# Shaping a nanobody against acyl carrier protein

The nanobody covers a mostly helical patch of bacterial acyl carrier protein, where hydrophobic side chains lie beside serines and a positively charged arginine.

Target sequence: MDRNEIFEKVKKVFVEEFELDGNQIKKESHIFEELGLDSLDSVDLIVALEKEFNFKIDRAKDGPVITQIRTIEDILNYIESKKQSL

Starting nanobody: EVKLVESGGGLVQPGGSLRLSCAASGSIFRYLDMGWYRQTPGKQRDLVADITTDGSTNYGDSVKGRFTISRDNTKNTVYLQMNSLKPEDTAVYYCYGELYFGLEYWGQGTQVTVSS

Numbering is sequential along each chain, and residues belong to the nanobody unless assigned to the target. Its binding loops are CDR1, CDR2 and CDR3. All structures and interface outcomes here are computed, not measured. Each variant is built from, and compared with, the best design so far: the incumbent.

## Y31F, D33Y and Y100I

What if three interface residues become less polar?

Prediction: The variant scores far below the starting design. Originally, Y31 touches target V43, D33 forms a salt bridge with target R59, and Y100 lies against target V43, I46 and R59. No reliable pose emerges, and no substitution can be singled out.

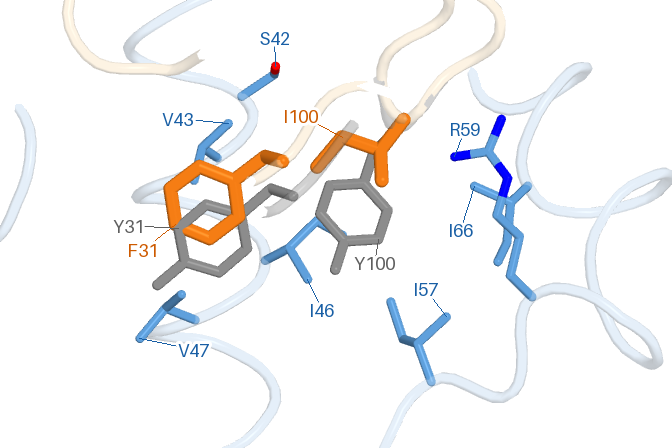
Y100I and Y31F, old side chains gray and new orange, with target residues including V43, I46 and R59 in blue. The close-ups each come from a single predicted structure, whose polar contacts are dashed; the text counts only contacts that most of the models share.

## L103R

Does arginine suit this CDR3 position?

Prediction: Binding is predicted to weaken. L103 rests against target F32 and S39, where a charge may be awkward, though the variant cannot be placed confidently.

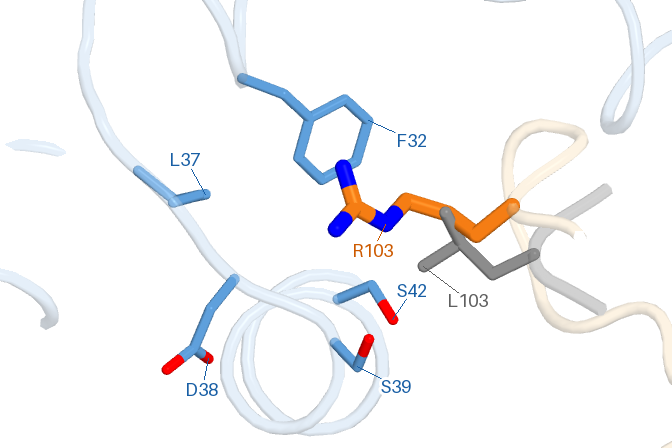
L103R beside target F32, S39 and S42.

## L32P, T53Q and L99K

What follows from one substitution in each loop?

Prediction: Together they are predicted to be strongly deleterious. L32 and T53 only graze target R59, while L99 sits against target S39 and V43. Lysine could spoil that packing, or proline could distort CDR1, but the pose is uncertain.

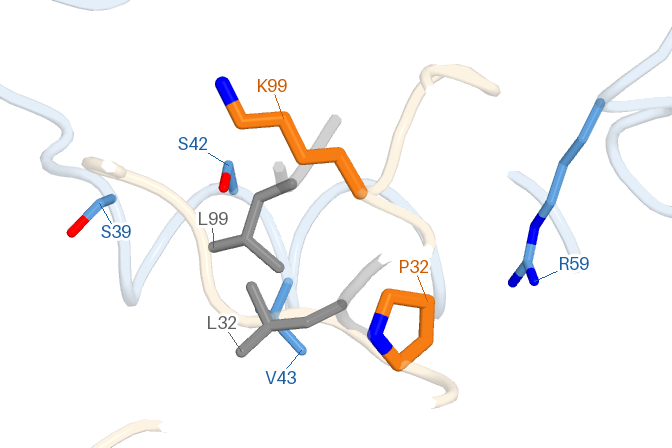
L99K and L32P with target S39, V43 and R59.

## Y105H

How does a smaller ring fare at the end of CDR3?

Prediction: Predicted affinity increases, and this variant becomes the incumbent. Histidine keeps tyrosine's hydrogen bond to target S39, while Y100 gains contact with target I66. The benefit may therefore come indirectly, from how the loop settles.

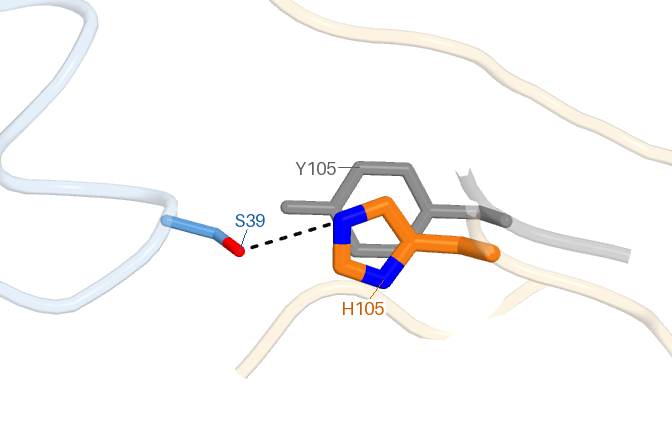
Y105H beside target S39.

## D33T, Y100F and F101Y

What if neighbouring rings trade a hydroxyl while D33 loses its charge?

Prediction: This combination scores far below the incumbent. F101 normally nestles among target F32, S42, L45, I46, I66 and I69, a largely oily pocket that may disfavor a hydroxyl. However, Y100 and the D33 salt bridge are also altered, and no dependable pose results.

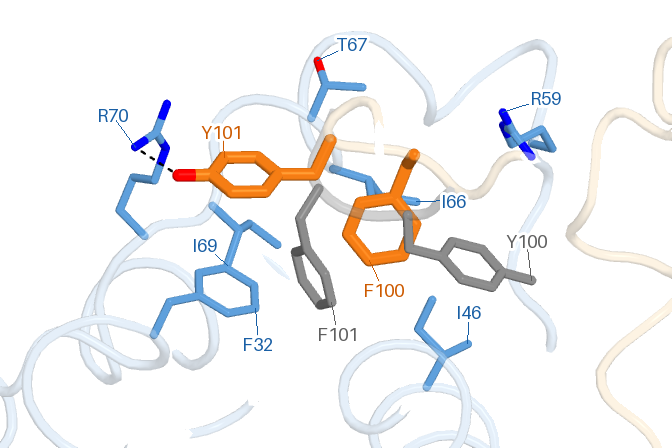
F101Y and Y100F with target F32, I46, R59 and I66.

## Y31R, L32I and E98M

Does a more positive nanobody suit this surface?

Prediction: The substitutions are predicted to destabilize the complex. R31 gains a salt bridge to target E50 and packs against target V47 instead of V43. Backbone hydrogen bonds with target R59 persist at 31 and 98, while I32 makes no lasting contact. Despite new packing elsewhere, I28 leaves target L40 and H105 loses its bond to target S39, which may outweigh the gains.

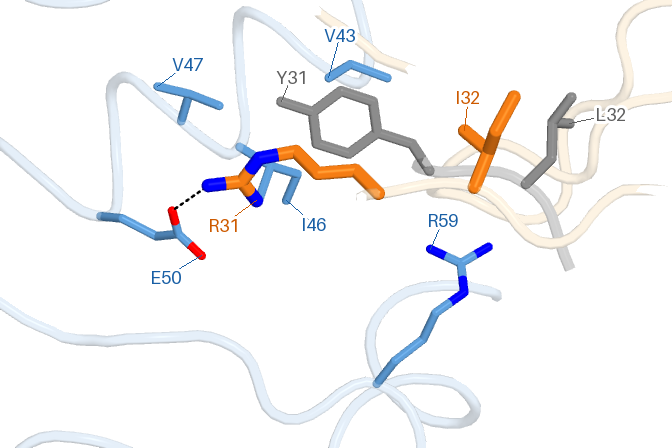
Y31R and L32I with target V43, V47, E50 and R59.

## Y31H, T53E and L103Q

What do histidine, glutamate and glutamine bring together?

Prediction: They are predicted to strengthen binding, and all three join Y105H in the incumbent. H31 preserves tyrosine's contacts with target V43 and R59. E53 turns a glancing contact into a salt bridge with target R59. Q103 exchanges packing against target F32 and S39 for a hydrogen bond to target S42. Y100 loses target I66, but the new polar pairings plausibly compensate. No substitution's contribution is isolated.

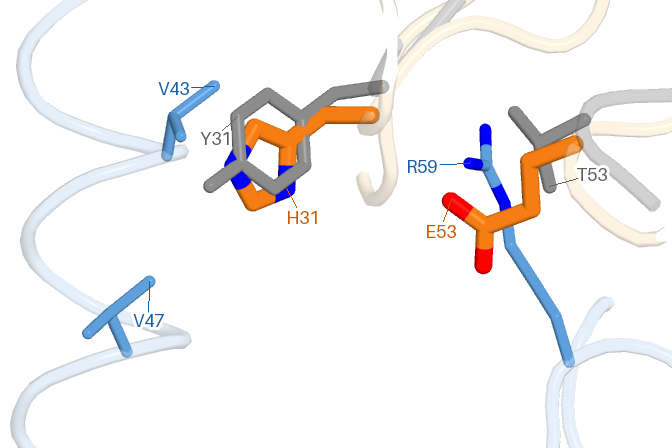
Y31H and T53E with target V43, V47 and R59.

## F101I

Can isoleucine stand in for phenylalanine?

Prediction: Predicted affinity decreases sharply. No convincing pose remains, suggesting that a shorter, branched side chain cannot fill the ring's space between target F32, I46 and I69.

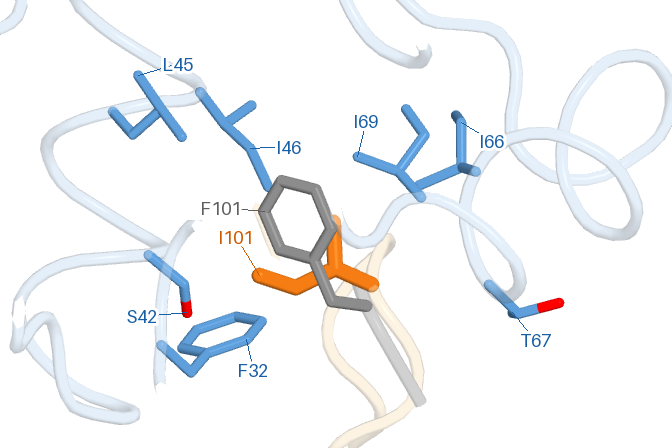
F101I among target F32, L45, I46 and I69.

## H105Y

What happens when tyrosine returns?

Prediction: The reversal scores far below the incumbent. Both residues hydrogen-bond to target S39, so the contacts leave the gap unexplained. Histidine is nevertheless favored in both backgrounds.

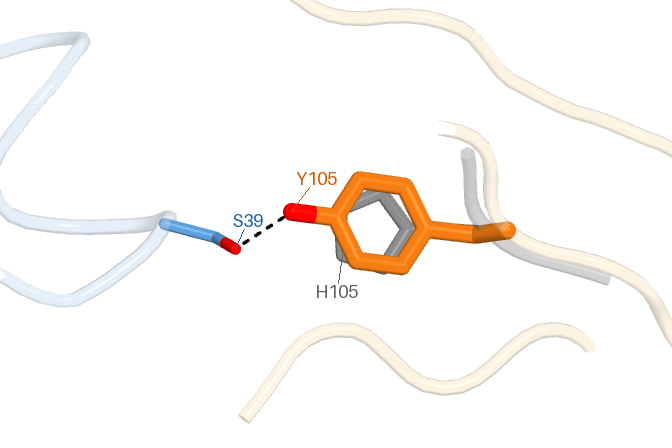
H105Y beside target S39.

## Y100S

Is a hydroxyl enough at position 100?

Prediction: Serine is predicted to be highly deleterious. Y100 lies against target I46, I57 and R59. Serine probably cannot span that surface, and the variant's placement is unresolved.

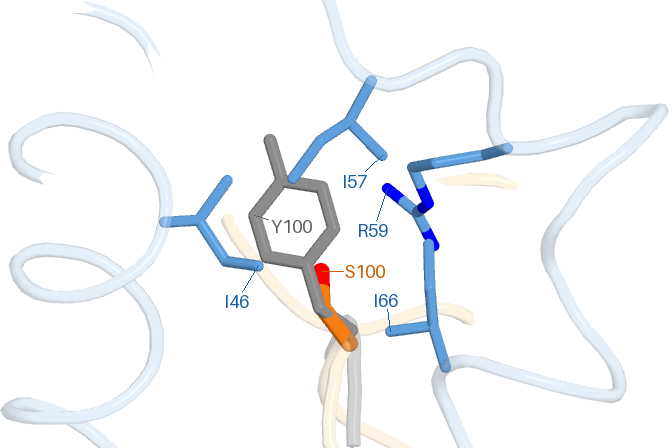
Y100S with target I46, I57 and R59.

## F101Y

How does this added hydroxyl fare alone?

Prediction: It is predicted to weaken binding greatly. There is no trustworthy pose, but the hydroxyl may crowd the pocket around target L45 and I46, or be buried without a partner.

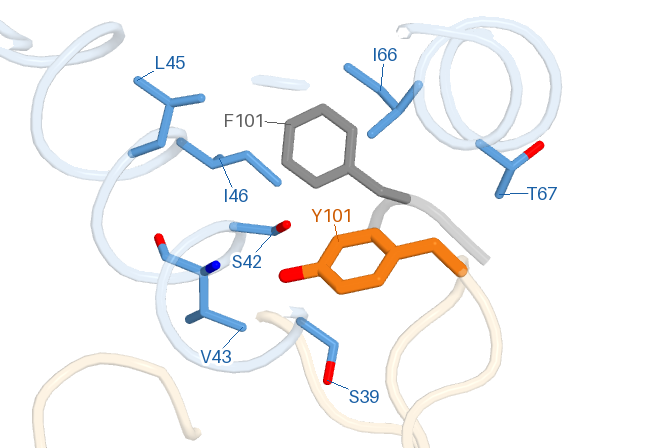
F101Y among target S42, L45, I46 and I66.

## I28F, H31F and F101P

What if CDR1 gains phenylalanines while CDR3 takes a proline?

Prediction: The variant falls far below the incumbent. It replaces the residues touching target L40 and V43 along with the pocket ring, and cannot be positioned reliably. Losing F101 could suffice, judging by the single substitutions.

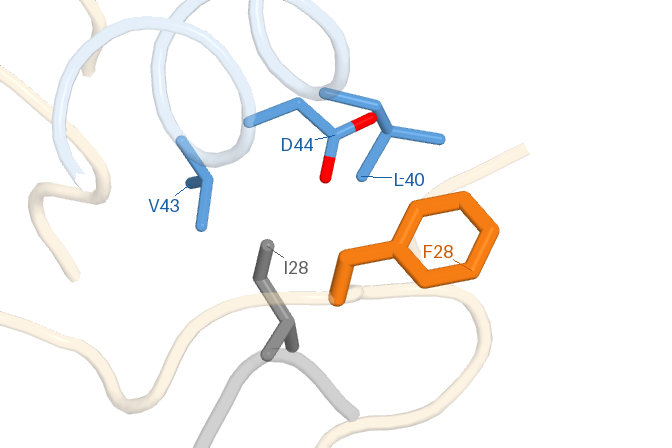
I28F, laid onto the earlier design's pose, with target L40, V43 and D44.

## F101W

Does the pocket accommodate a larger ring?

Prediction: Tryptophan is predicted to destabilize the complex severely. It keeps most pocket contacts, swaps target L45 for T67, and hydrogen-bonds to the backbone of target I66 and I69. Elsewhere, R30 gains bonds to target E50 and I57, but I28 and H31 lose their packing, and E53 leaves target R59 and approaches the like-charged target D58. Fitting the larger ring apparently shifts the wider interface.

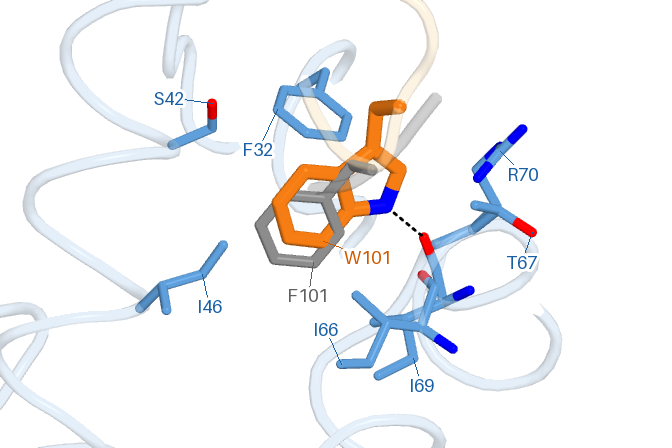
F101W among target F32, I66, T67 and I69.

## D33Y

Can an aromatic ring replace this CDR1 acid?

Prediction: Predicted affinity decreases. Packing replaces the salt bridge with target R59, and E98 loses its backbone hydrogen bond with that arginine. Tyrosine's bulk may disturb the arrangement.

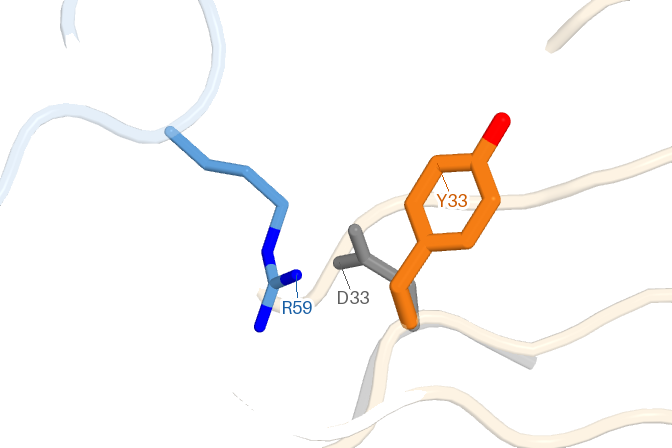
D33Y beside target R59.

## D33Y, Y100V and H105L

What if two aliphatic residues accompany D33Y?

Prediction: Binding is predicted to weaken substantially. The side chains pairing with target R59 and S39 are replaced, as is the ring against target I46 and I57. Without a credible pose, their roles remain entangled.

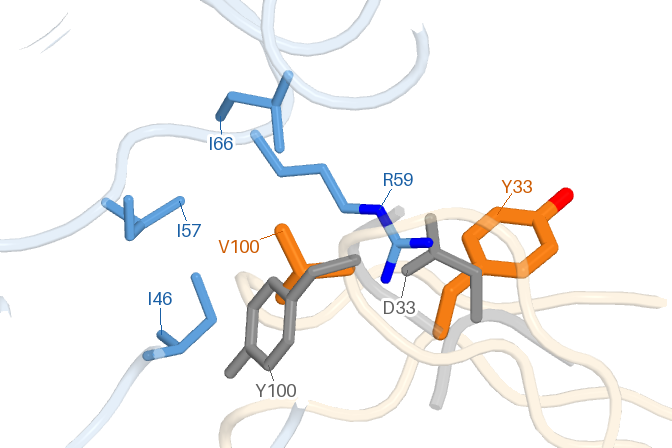
Y100V and D33Y with target I46, I57 and R59.

## F101V

Does compact valine suit the pocket?

Prediction: Valine scores far below phenylalanine. As with isoleucine, the pose is undetermined, and the side chain is probably too small to reach across target F32, L45 and I69.

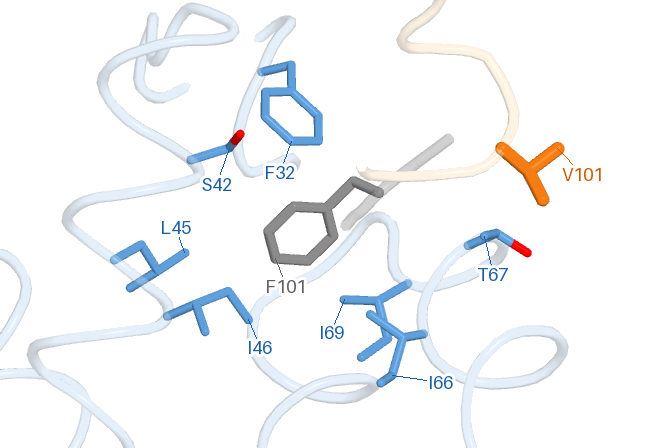
F101V, laid onto the earlier design's pose, with target F32, L45, I46 and I69.

## D33N

What if position 33 keeps its size but loses its charge?

Prediction: The substitution is predicted to be neutral, and the incumbent keeps D33. Asparagine only brushes target R59, so this salt bridge appears dispensable, perhaps because E53 supplies another.

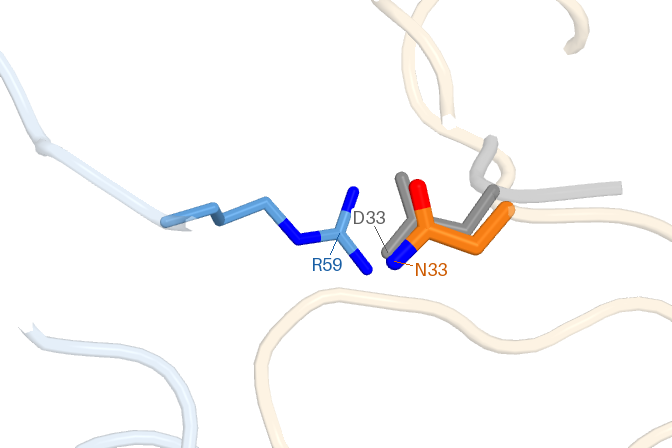
D33N beside target R59.

## D33Y, Y100I and Q103L

How does restoring L103 alongside two other substitutions fare?

Prediction: The set is predicted to be strongly deleterious. It removes the D33 salt bridge, the Y100 ring and the amide that bonds to target S42. No clear pose emerges to apportion the loss.

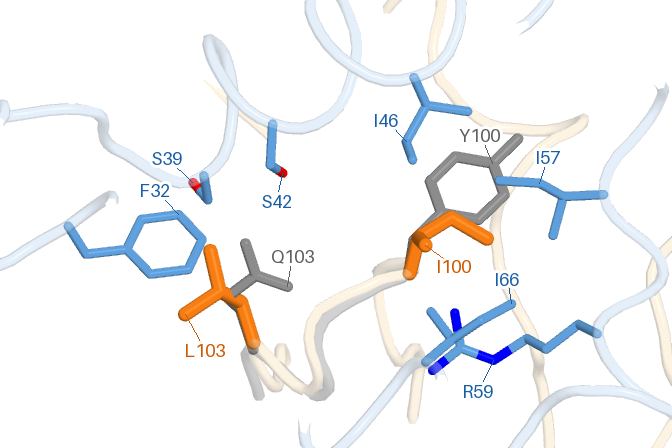
Y100I and Q103L with target F32, S42, I46 and R59.

## What this target wants

The best design carries Y31H, T53E, L103Q and Y105H. It scores far above the start, with moderate confidence in its predicted interface.

Final nanobody: EVKLVESGGGLVQPGGSLRLSCAASGSIFRHLDMGWYRQTPGKQRDLVADITEDGSTNYGDSVKGRFTISRDNTKNTVYLQMNSLKPEDTAVYYCYGELYFGQEHWGQGTQVTVSS

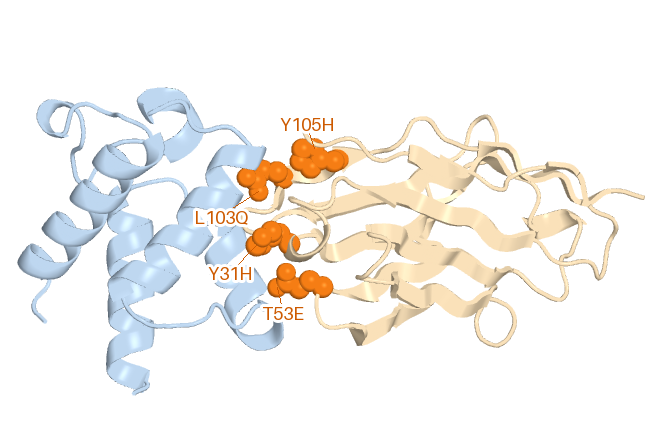
The final complex, target pale blue and nanobody pale orange, with side chains that differ from the start as orange spheres.

The predictions favor a hydrophobic CDR3 core. Phenylalanine at 101 fits the pocket around target F32, L45, I46, I66 and I69, where smaller, larger and hydroxylated replacements all score far lower. Tyrosine at 100 covers target I46, I57 and R59, although only serine tests that position alone. I28 and L99 add packing against target L40 and V43, respectively.

Around this core, they favor polar partners: histidine at 105 for target S39 and, as a group, H31 and E53 for target R59 with Q103 for target S42. In that setting, position 33 accepts aspartate or asparagine. They argue against tyrosine at 33 or 105, arginine at 103, and new bonds that come at the cost of established contacts elsewhere.